# Nanobody substitutions against an archaeal RNA-binding protein

The target is an RNA-binding protein from a Thermoprotei archaeon.

Target sequence: MRGIRNRNTSREDKYGSNTLIILIKRTWHEPAQVHIGKKGITEELIAEIKRQLKKRRVIKVRILPSCIKVLNMDRREIAKRVAEKCNARLAGVRGYTFVIYKV

Starting nanobody, numbered sequentially along the chain: QVQLVESGGGLVQPGGSLRLSCAASRSILIAYLVGWYRQAPGKERESVASHRWGRSPEYADSVKGRFTISRDNAKNTVYLQMNSLKPEDTAVYYCTTQYGSRSPPSWGQGTQVTVSS

Co-folded model of the target and the binder:
């Protein structure tokens, strides 16, 4: 059973759509707020991302070359799993950066 | 490459319990799969327990209700709790992780479990 459906988040997304779209577009043009390095995806990193999301709602994350070397894992998979661990939605992946947002 | 080191094997009487540990050299927080396999002499390696990202743990029919996979992400450690052990559980037990869904798995060296009177 799909217990985590986005029916309610759809309604909230609609109320904030214009603002969210603007924030996402702006965030793509800013330096990444969080970098994922050679330690990889740790609980400490997830906690830092959650703190940033409380302040900014939308953040850009960069996956450093040292992380890619360590994980041997597709960057899109990294982005999706980080978003899930942060209870956030994935807006997109561009190269070795991705943008996530809090609903 | 992640290195995996199993421990906690040994000799135990039927009906007994053991807890296997698998220490990973890297964070397993977002790994696609963590799991345990075993191989008895003269037999093929078989899956015992696995936990895939976003899914419930899965178990071989022969161990359901007796074995439990778990993990401690802060310690980068995967566990296999083995209760009500039987002689047919005697095998070398291997830990595995797979970080990406299409990445090759990493394997440990194994730990011997022997269930005998």
């Amino acid at each position: 059973m799909r217990g985590i459906r986005n029916r309610n988040t759809s309604r909230e997304d609609k109320y904030g759509s214009n603002t969210l779209i603007i924030l996402i577009k702006r965030t793509w043009h800013e330096p990444a707020q969080v970098h994922i390095g050679k330690k990889g995806i740790t609980e400490e990193l997830i906690a830092e991302i959650k703190r940033q999301l409380k302040k900014r709602r939308v953040i850009k994350v960069r996956i450093l070359p040292s992380c890619i070397k360590v994980l041997n894992m597709d960057r899109r998979e990294i982005a999706k799993r980080v978003a899930e661990k942060c209870n956030a939605r994935l807006a997109g992946v561009r190269g070795y950066t991705f943008v996530i947002y809090k609903v | 490459q992640v290195q995996l080191v199993e421990s906690g094997g040994g000799l135990v009487q039927p009906g007994g319990s053991l807890r296997l540990s698998c220490a990973a050299s890297r964070s397993i927080l977002i790994a696609y799969l963590v799991g345990w396999y075993r191989q008895a002499p003269g037999k093929e390696r078989e899956s015992v327990a696995s936990h895939r990202w976003g899914r419930s743990p899965e178990y071989a029919d022969s161990v359901k209700g007796r074995f439990t996979i778990s993990r401690d992400n802060a310690k980068n450690t995967v566990y296999l709790q083995m209760n009500s052990l039987k002689p047919e559980d005697t095998a070398v037990y291997y830990c595995t992780t797979q970080y990406g869904s299409r990445s090759p798995p990493s394997w440990g060296q194994g730990t011997q479990v022997t269930v005998s009177s």

All structures and binding changes here are computed predictions, not laboratory observations.

## p.Leu29Gly

The predicted verdict on p.Leu29Gly is strongly destabilizing for binding. In CDR1 of the starting design, our first baseline, Leu29 rests against the target's Ile41, Thr42, Glu43 and Lys85. With glycine, the model finds no reliable binding arrangement. Losing the side chain probably empties a hydrophobic contact and loosens the loop, so Leu29 stays.

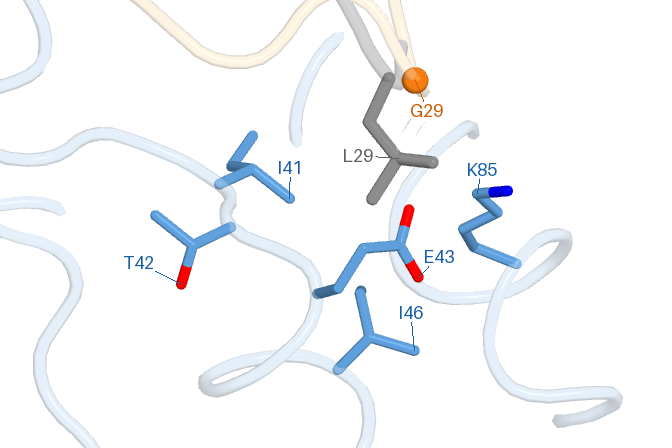
Position 29 in p.Leu29Gly, with the old side chain in gray, the new residue in orange, and target Ile41, Thr42, Glu43, Ile46 and Lys85 in blue. Here and below, any dashes link polar atoms that lie close in one sampled model; only those that persist from model to model count as bonds in the text.

## p.Ile30Phe and p.Gly100Thr

The outcome of p.Ile30Phe with p.Gly100Thr is a large loss in predicted binding. Binder Ile30, in CDR1, fits against target Ile41, Met73 and Arg81, and its backbone hydrogen-bonds to Arg81. Gly100, in CDR3, only grazes target Met73 and Glu77. The mutant cannot be placed with confidence. Both substitutions add bulk, and either could be responsible. Neither is kept.

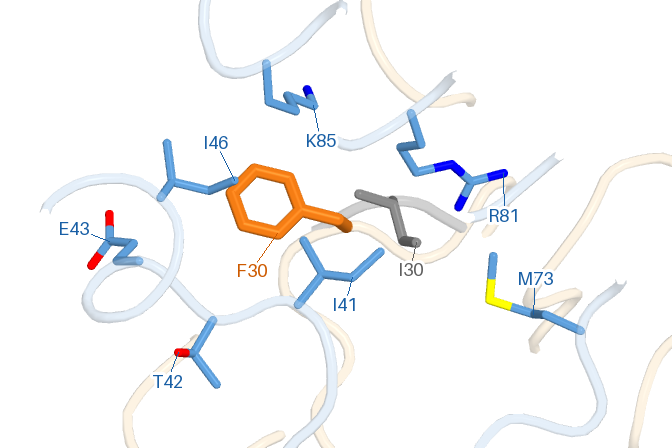
The p.Ile30Phe site, with target residues including Ile41, Met73 and Arg81.

## p.Gly100Ser

Evaluated alone, p.Gly100Ser badly hurts predicted binding. The light touch of Gly100 on target Met73 and Glu77 gives way to an uncertain pose for the whole binder. So little contact hardly explains so large an effect. There may be no room for a side chain, or CDR3 may need a backbone shape that glycine adopts most easily. The baseline stands.

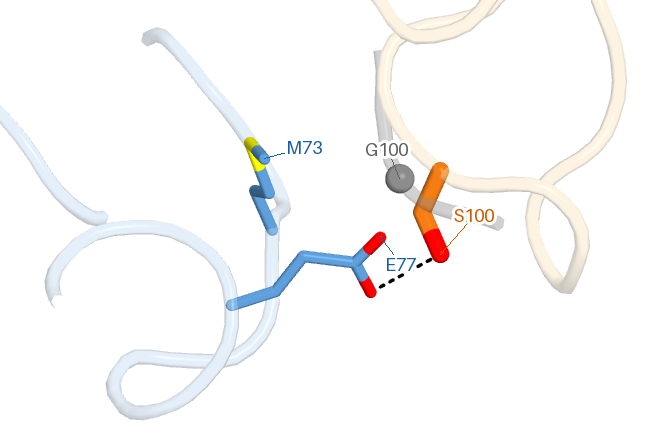
The p.Gly100Ser site beside target Met73 and Glu77.

## p.Tyr99Phe and p.Ser103His

Try p.Tyr99Phe together with p.Ser103His, and binding rises, per the model. Both sit in CDR3, facing a target loop. Tyr99 lies against target Leu71, whereas Phe99 lies against Asn72 and retains the backbone hydrogen bond to Arg81. Position 103 trades serine's hydrogen bond to the Asn72 backbone for histidine's contact with Asn72 and Met73.

Elsewhere, binder Arg26 gains a hydrogen bond to the target's Val70 backbone, and Gly100 forms a backbone-to-backbone bond with Asn72. The loop may be seating more closely, though neither substitution can be credited separately. Both enter the baseline.

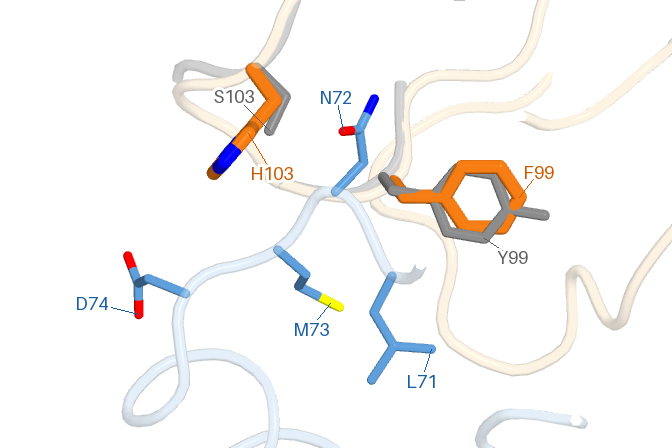
The p.Tyr99Phe and p.Ser103His sites along target Leu71, Asn72, Met73 and Asp74.

## p.Gly100Pro

The thing to know about p.Gly100Pro is that it greatly weakens the predicted interaction. Binder Gly100 now bonds backbone to backbone with target Asn72, and the proline mutant has no dependable pose. Proline lacks an amide hydrogen and restricts the chain's angles. Since serine fails too, a need for glycine's size or flexibility is the likelier common reason. Gly100 remains.

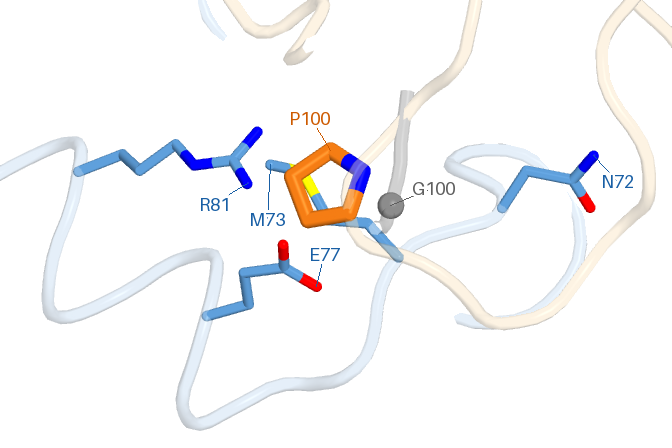
The p.Gly100Pro mutant laid onto the baseline pose, near target Asn72, Met73, Glu77 and Arg81.

## p.Ile30Gln

For p.Ile30Gln, the computed verdict is severely destabilizing for the complex. Binder Ile30 nestles among target Ile41, Met73 and Arg81, while the glutamine version yields no trustworthy placement. A polar amide presumably suits this largely greasy patch poorly, because it would give up water without good replacement partners. The substitution is dropped.

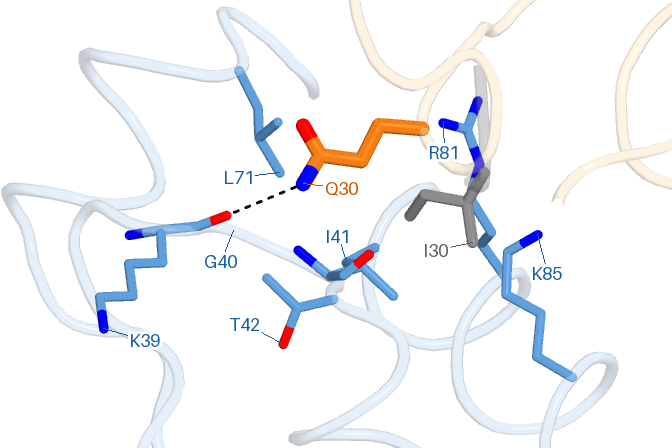
The p.Ile30Gln site, with target residues including Ile41, Leu71 and Arg81.

## p.Arg26Met

The outcome of p.Arg26Met for target engagement is a predicted improvement. In CDR1, Arg26 hydrogen-bonds to the backbone of target Val70 and Leu71 and leans on Leu71. Met26 gives up those bonds and lies across Lys39, Val70 and Leu71, while neighboring binder Ser27 gains a backbone-to-backbone bond with Lys39.

A flexible, nonpolar side chain plausibly suits valine, leucine and the hydrocarbon stem of lysine. Removing a positive charge near that lysine may also help. Met26 is carried forward.

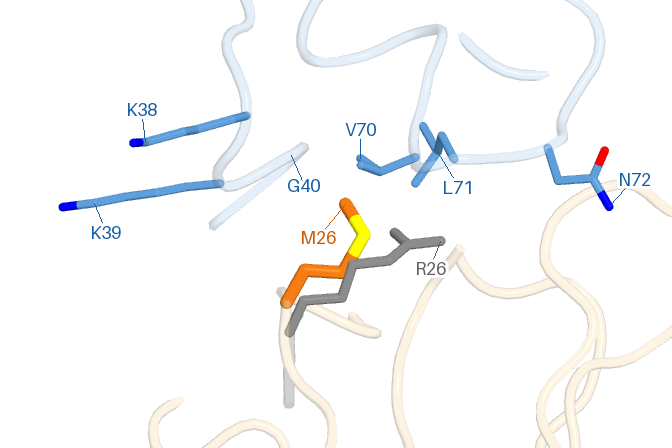
The p.Arg26Met site, with target residues including Lys39, Val70 and Leu71.

## p.Ser101Thr

When p.Ser101Thr is evaluated, it helps predicted binding. Ser101 in CDR3 hydrogen-bonds to Glu77, on a target helix, through both backbone and side chain. Thr101 preserves that bonding and also presses against Glu77. Its extra methyl group seems to add a snug contact without costing the hydroxyl. Thr101 joins the baseline.

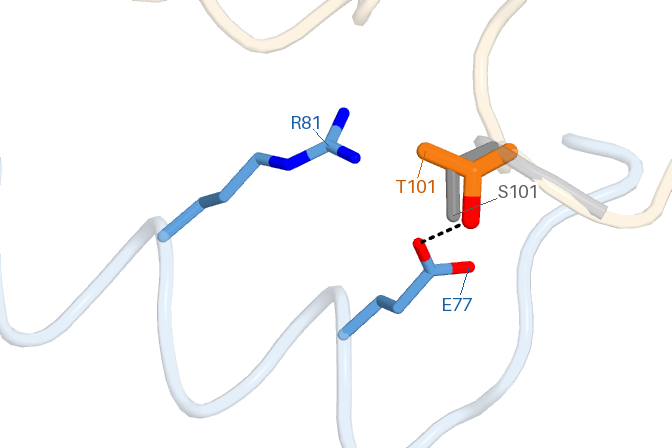
The p.Ser101Thr site with target Glu77 and Arg81.

## p.Ser27His and p.Tyr32Trp

With p.Ser27His and p.Tyr32Trp, both in CDR1, binding drops sharply, per the model. Ser27 hydrogen-bonds to the backbone of target Lys39 and Ile41 and touches Thr42, but His27 keeps only the Thr42 contact. Trp32 makes fuller contact with target Arg81 than the glancing Tyr32 does. The lost hydrogen bonds make His27 the natural suspect, though the pairing cannot prove it. Both are discarded.

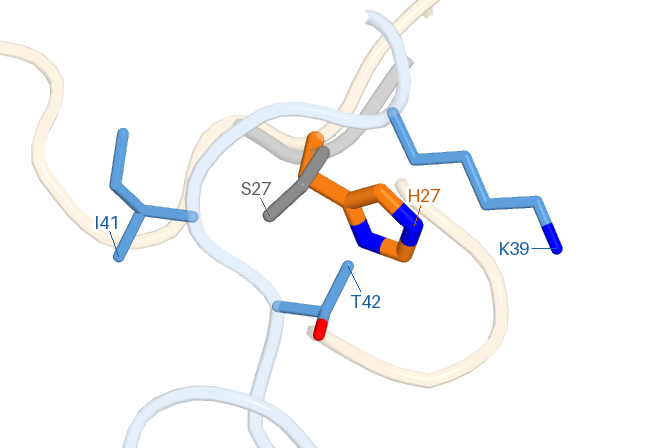
The p.Ser27His site beside target Lys39, Ile41 and Thr42.

## p.Tyr32Glu

What matters about p.Tyr32Glu is that it strengthens the predicted interaction. Binder Tyr32 merely brushes target Arg81, whereas Glu32 forms a salt bridge with it. The backbone hydrogen bond from binder Phe99 to Arg81 disappears, but pairing the arginine with an opposite charge appears to be worth that price. Glu32 becomes part of the baseline.

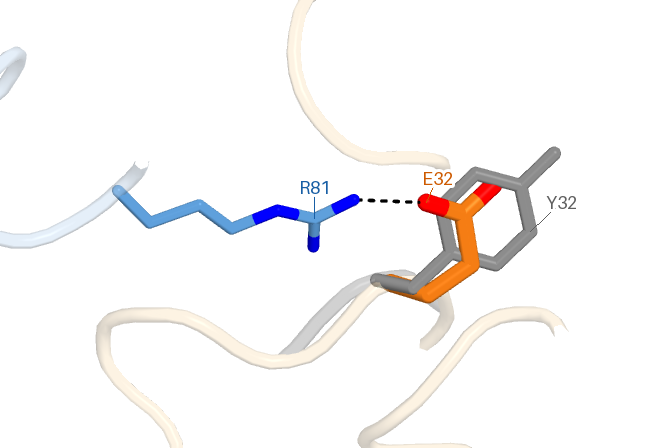
The p.Tyr32Glu site facing target Arg81.

## p.Leu29Ser and p.Ile30Phe

The combination of p.Leu29Ser and p.Ile30Phe is predicted to be strongly destabilizing for binding. In this baseline, Leu29 meets target Ile41, Glu43 and Lys85, and Ile30 meets Ile41, Met73, Ile78 and Arg81. The mutant settles into no convincing pose. Serine removes hydrophobic surface and phenylalanine may crowd its neighbors, but their effects cannot be separated. Leu29 and Ile30 stay.

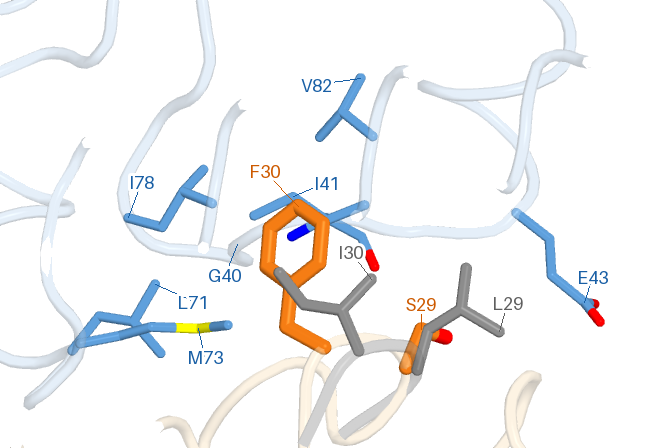
The p.Leu29Ser and p.Ile30Phe mutant laid onto the baseline pose, with target residues including Ile41, Glu43, Met73 and Ile78.

## p.Gly100Ala

The result of p.Gly100Ala is a large loss in modelled binding. The backbone bond between binder Gly100 and target Asn72 fades to a faint contact with alanine. Next door, Thr101 loses its hydrogen bonds and packing with target Glu77, and a new bond from binder His103 to Asn72 evidently does not compensate.

Even a methyl group seems to disturb CDR3, which fits the serine and proline results. Glycine is retained.

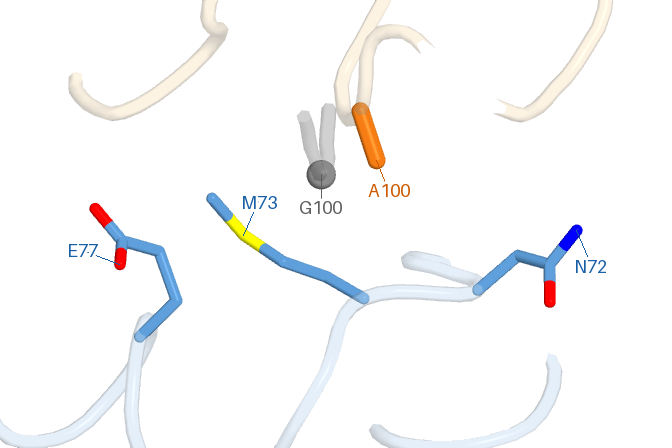
The p.Gly100Ala site with target Asn72, Met73 and Glu77.

## p.Trp53Phe

On evaluation, p.Trp53Phe hurts predicted binding. Trp53 in CDR2 lies over Arg81, Glu84 and Lys85 on a target helix. Phe53 reaches the same residues, so the contacts alone do not explain the loss. The smaller ring may simply cover less of those long side chains. The baseline keeps Trp53.

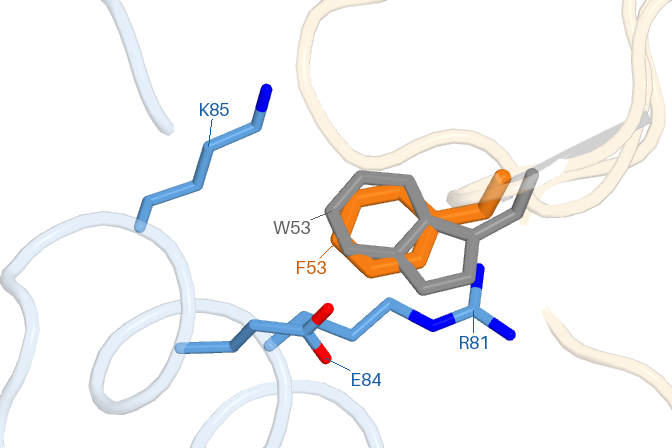
The p.Trp53Phe site against target Arg81, Glu84 and Lys85.

## p.Trp53Gln

Try p.Trp53Gln, and the model's binding estimate falls steeply. Binder Gln53 hydrogen-bonds to target Lys85 but loses tryptophan's packing across Arg81, Glu84 and Lys85. Together with the milder phenylalanine result, this suggests that the helix rewards a broad aromatic face, even though its residues are charged. Trp53 stays again.

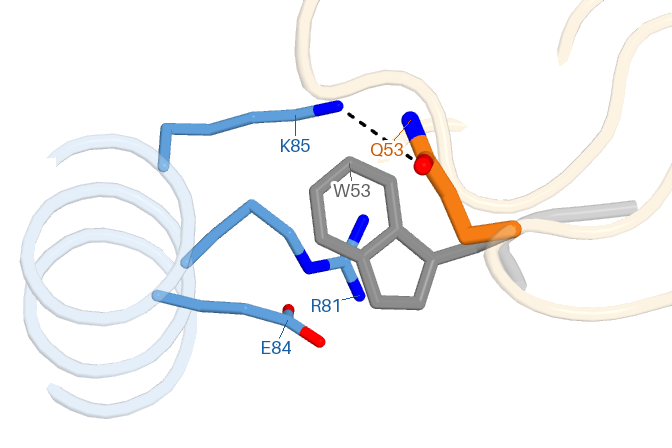
The p.Trp53Gln site against target Arg81, Glu84 and Lys85.

## p.Phe99Leu and p.Arg102Gln

The thing to know about p.Phe99Leu plus p.Arg102Gln is that the pair greatly weakens the computed interaction. In CDR3, Phe99 now contacts target Leu71 and Met73, but Leu99 holds only Leu71. The salt bridge from Arg102 to target Asp74 is lost, with Gln102 finding no lasting partner, and binder His103 comes away from Met73. Lost packing and lost charge pairing could both contribute. Neither substitution is adopted.

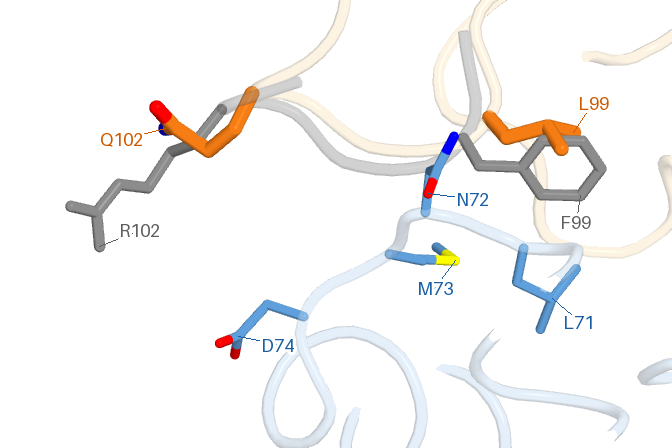
The p.Phe99Leu and p.Arg102Gln sites along target Leu71, Asn72, Met73 and Asp74.

## p.Ala31Gly

The model's verdict on p.Ala31Gly is heavily destabilizing for binding. Binder Ala31, in CDR1, makes only marginal contact with target Arg81, yet the glycine mutant has no reliable pose. That contact does not account for the loss. Glycine may make the loop too flexible to hold Leu29 and Ile30 in place. Ala31 remains.

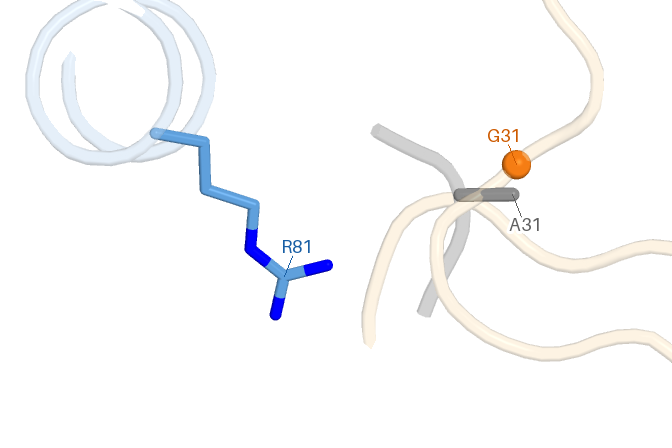
The p.Ala31Gly mutant laid onto the baseline pose, near target Arg81.

## p.Phe99Leu

The outcome of p.Phe99Leu on its own is a large loss in predicted binding. Where binder Phe99 sits firmly against target Leu71 and Met73, Leu99 only skims those residues, Asn72 and Arg81. Being hydrophobic is apparently insufficient without the ring's reach and flat shape. This substitution is enough to cause a large loss, so the cost of p.Arg102Gln remains unknown. Phe99 is kept.

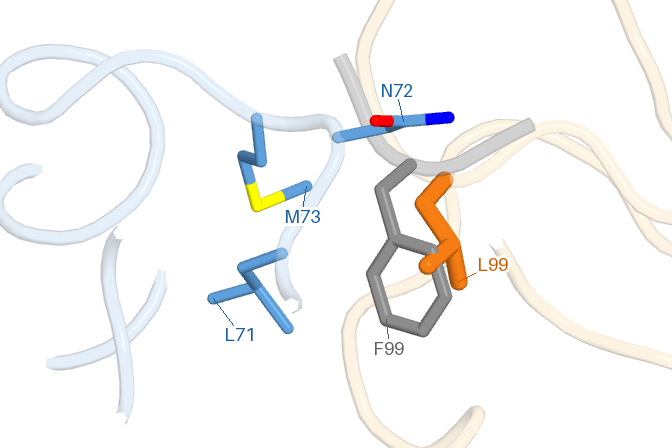
The p.Phe99Leu site beside target Leu71, Asn72 and Met73.

## The final design and what the target favors

The best design carries p.Arg26Met, p.Tyr32Glu, p.Tyr99Phe, p.Ser101Thr and p.Ser103His. It is predicted to bind far better than the starting nanobody, with a confidently modelled interface.

Final sequence: QVQLVESGGGLVQPGGSLRLSCAASMSILIAELVGWYRQAPGKERESVASHRWGRSPEYADSVKGRFTISRDNAKNTVYLQMNSLKPEDTAVYYCTTQFGTRHPPSWGQGTQVTVSS

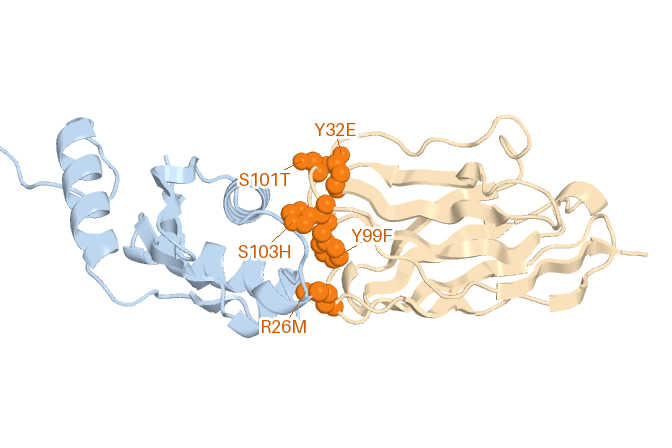
The whole final complex, with the target in pale blue, the binder in pale orange and the side chains that differ from the start as orange spheres.

The predictions favor nonpolar side chains in CDR1: binder Leu29 and Ile30 around target Ile41, and Met26 across Lys39, Val70 and Leu71. They also favor aromatic rings, with Trp53 over the target's Arg81, Glu84 and Lys85 and Phe99 against Leu71 and Met73. His103 adds contact with Asn72 and Met73, though its benefit is seen only together with Phe99.

Polar groups do well in the model where they have a specific partner. Binder Glu32 pairs with target Arg81, and Thr101 both hydrogen-bonds to and packs against Glu77. Ser27 bonds to the backbone of target Lys39 and Ile41, and Arg102 pairs with Asp74, though neither position is tested alone.

The predictions argue against any side chain at binder position 100, glycine at 29 or 31, a polar amide at 30, and smaller replacements for the rings at 53 and 99. Gly100 and Ala31 suggest that a residue with little target contact can still matter greatly, probably by setting the shape of its loop.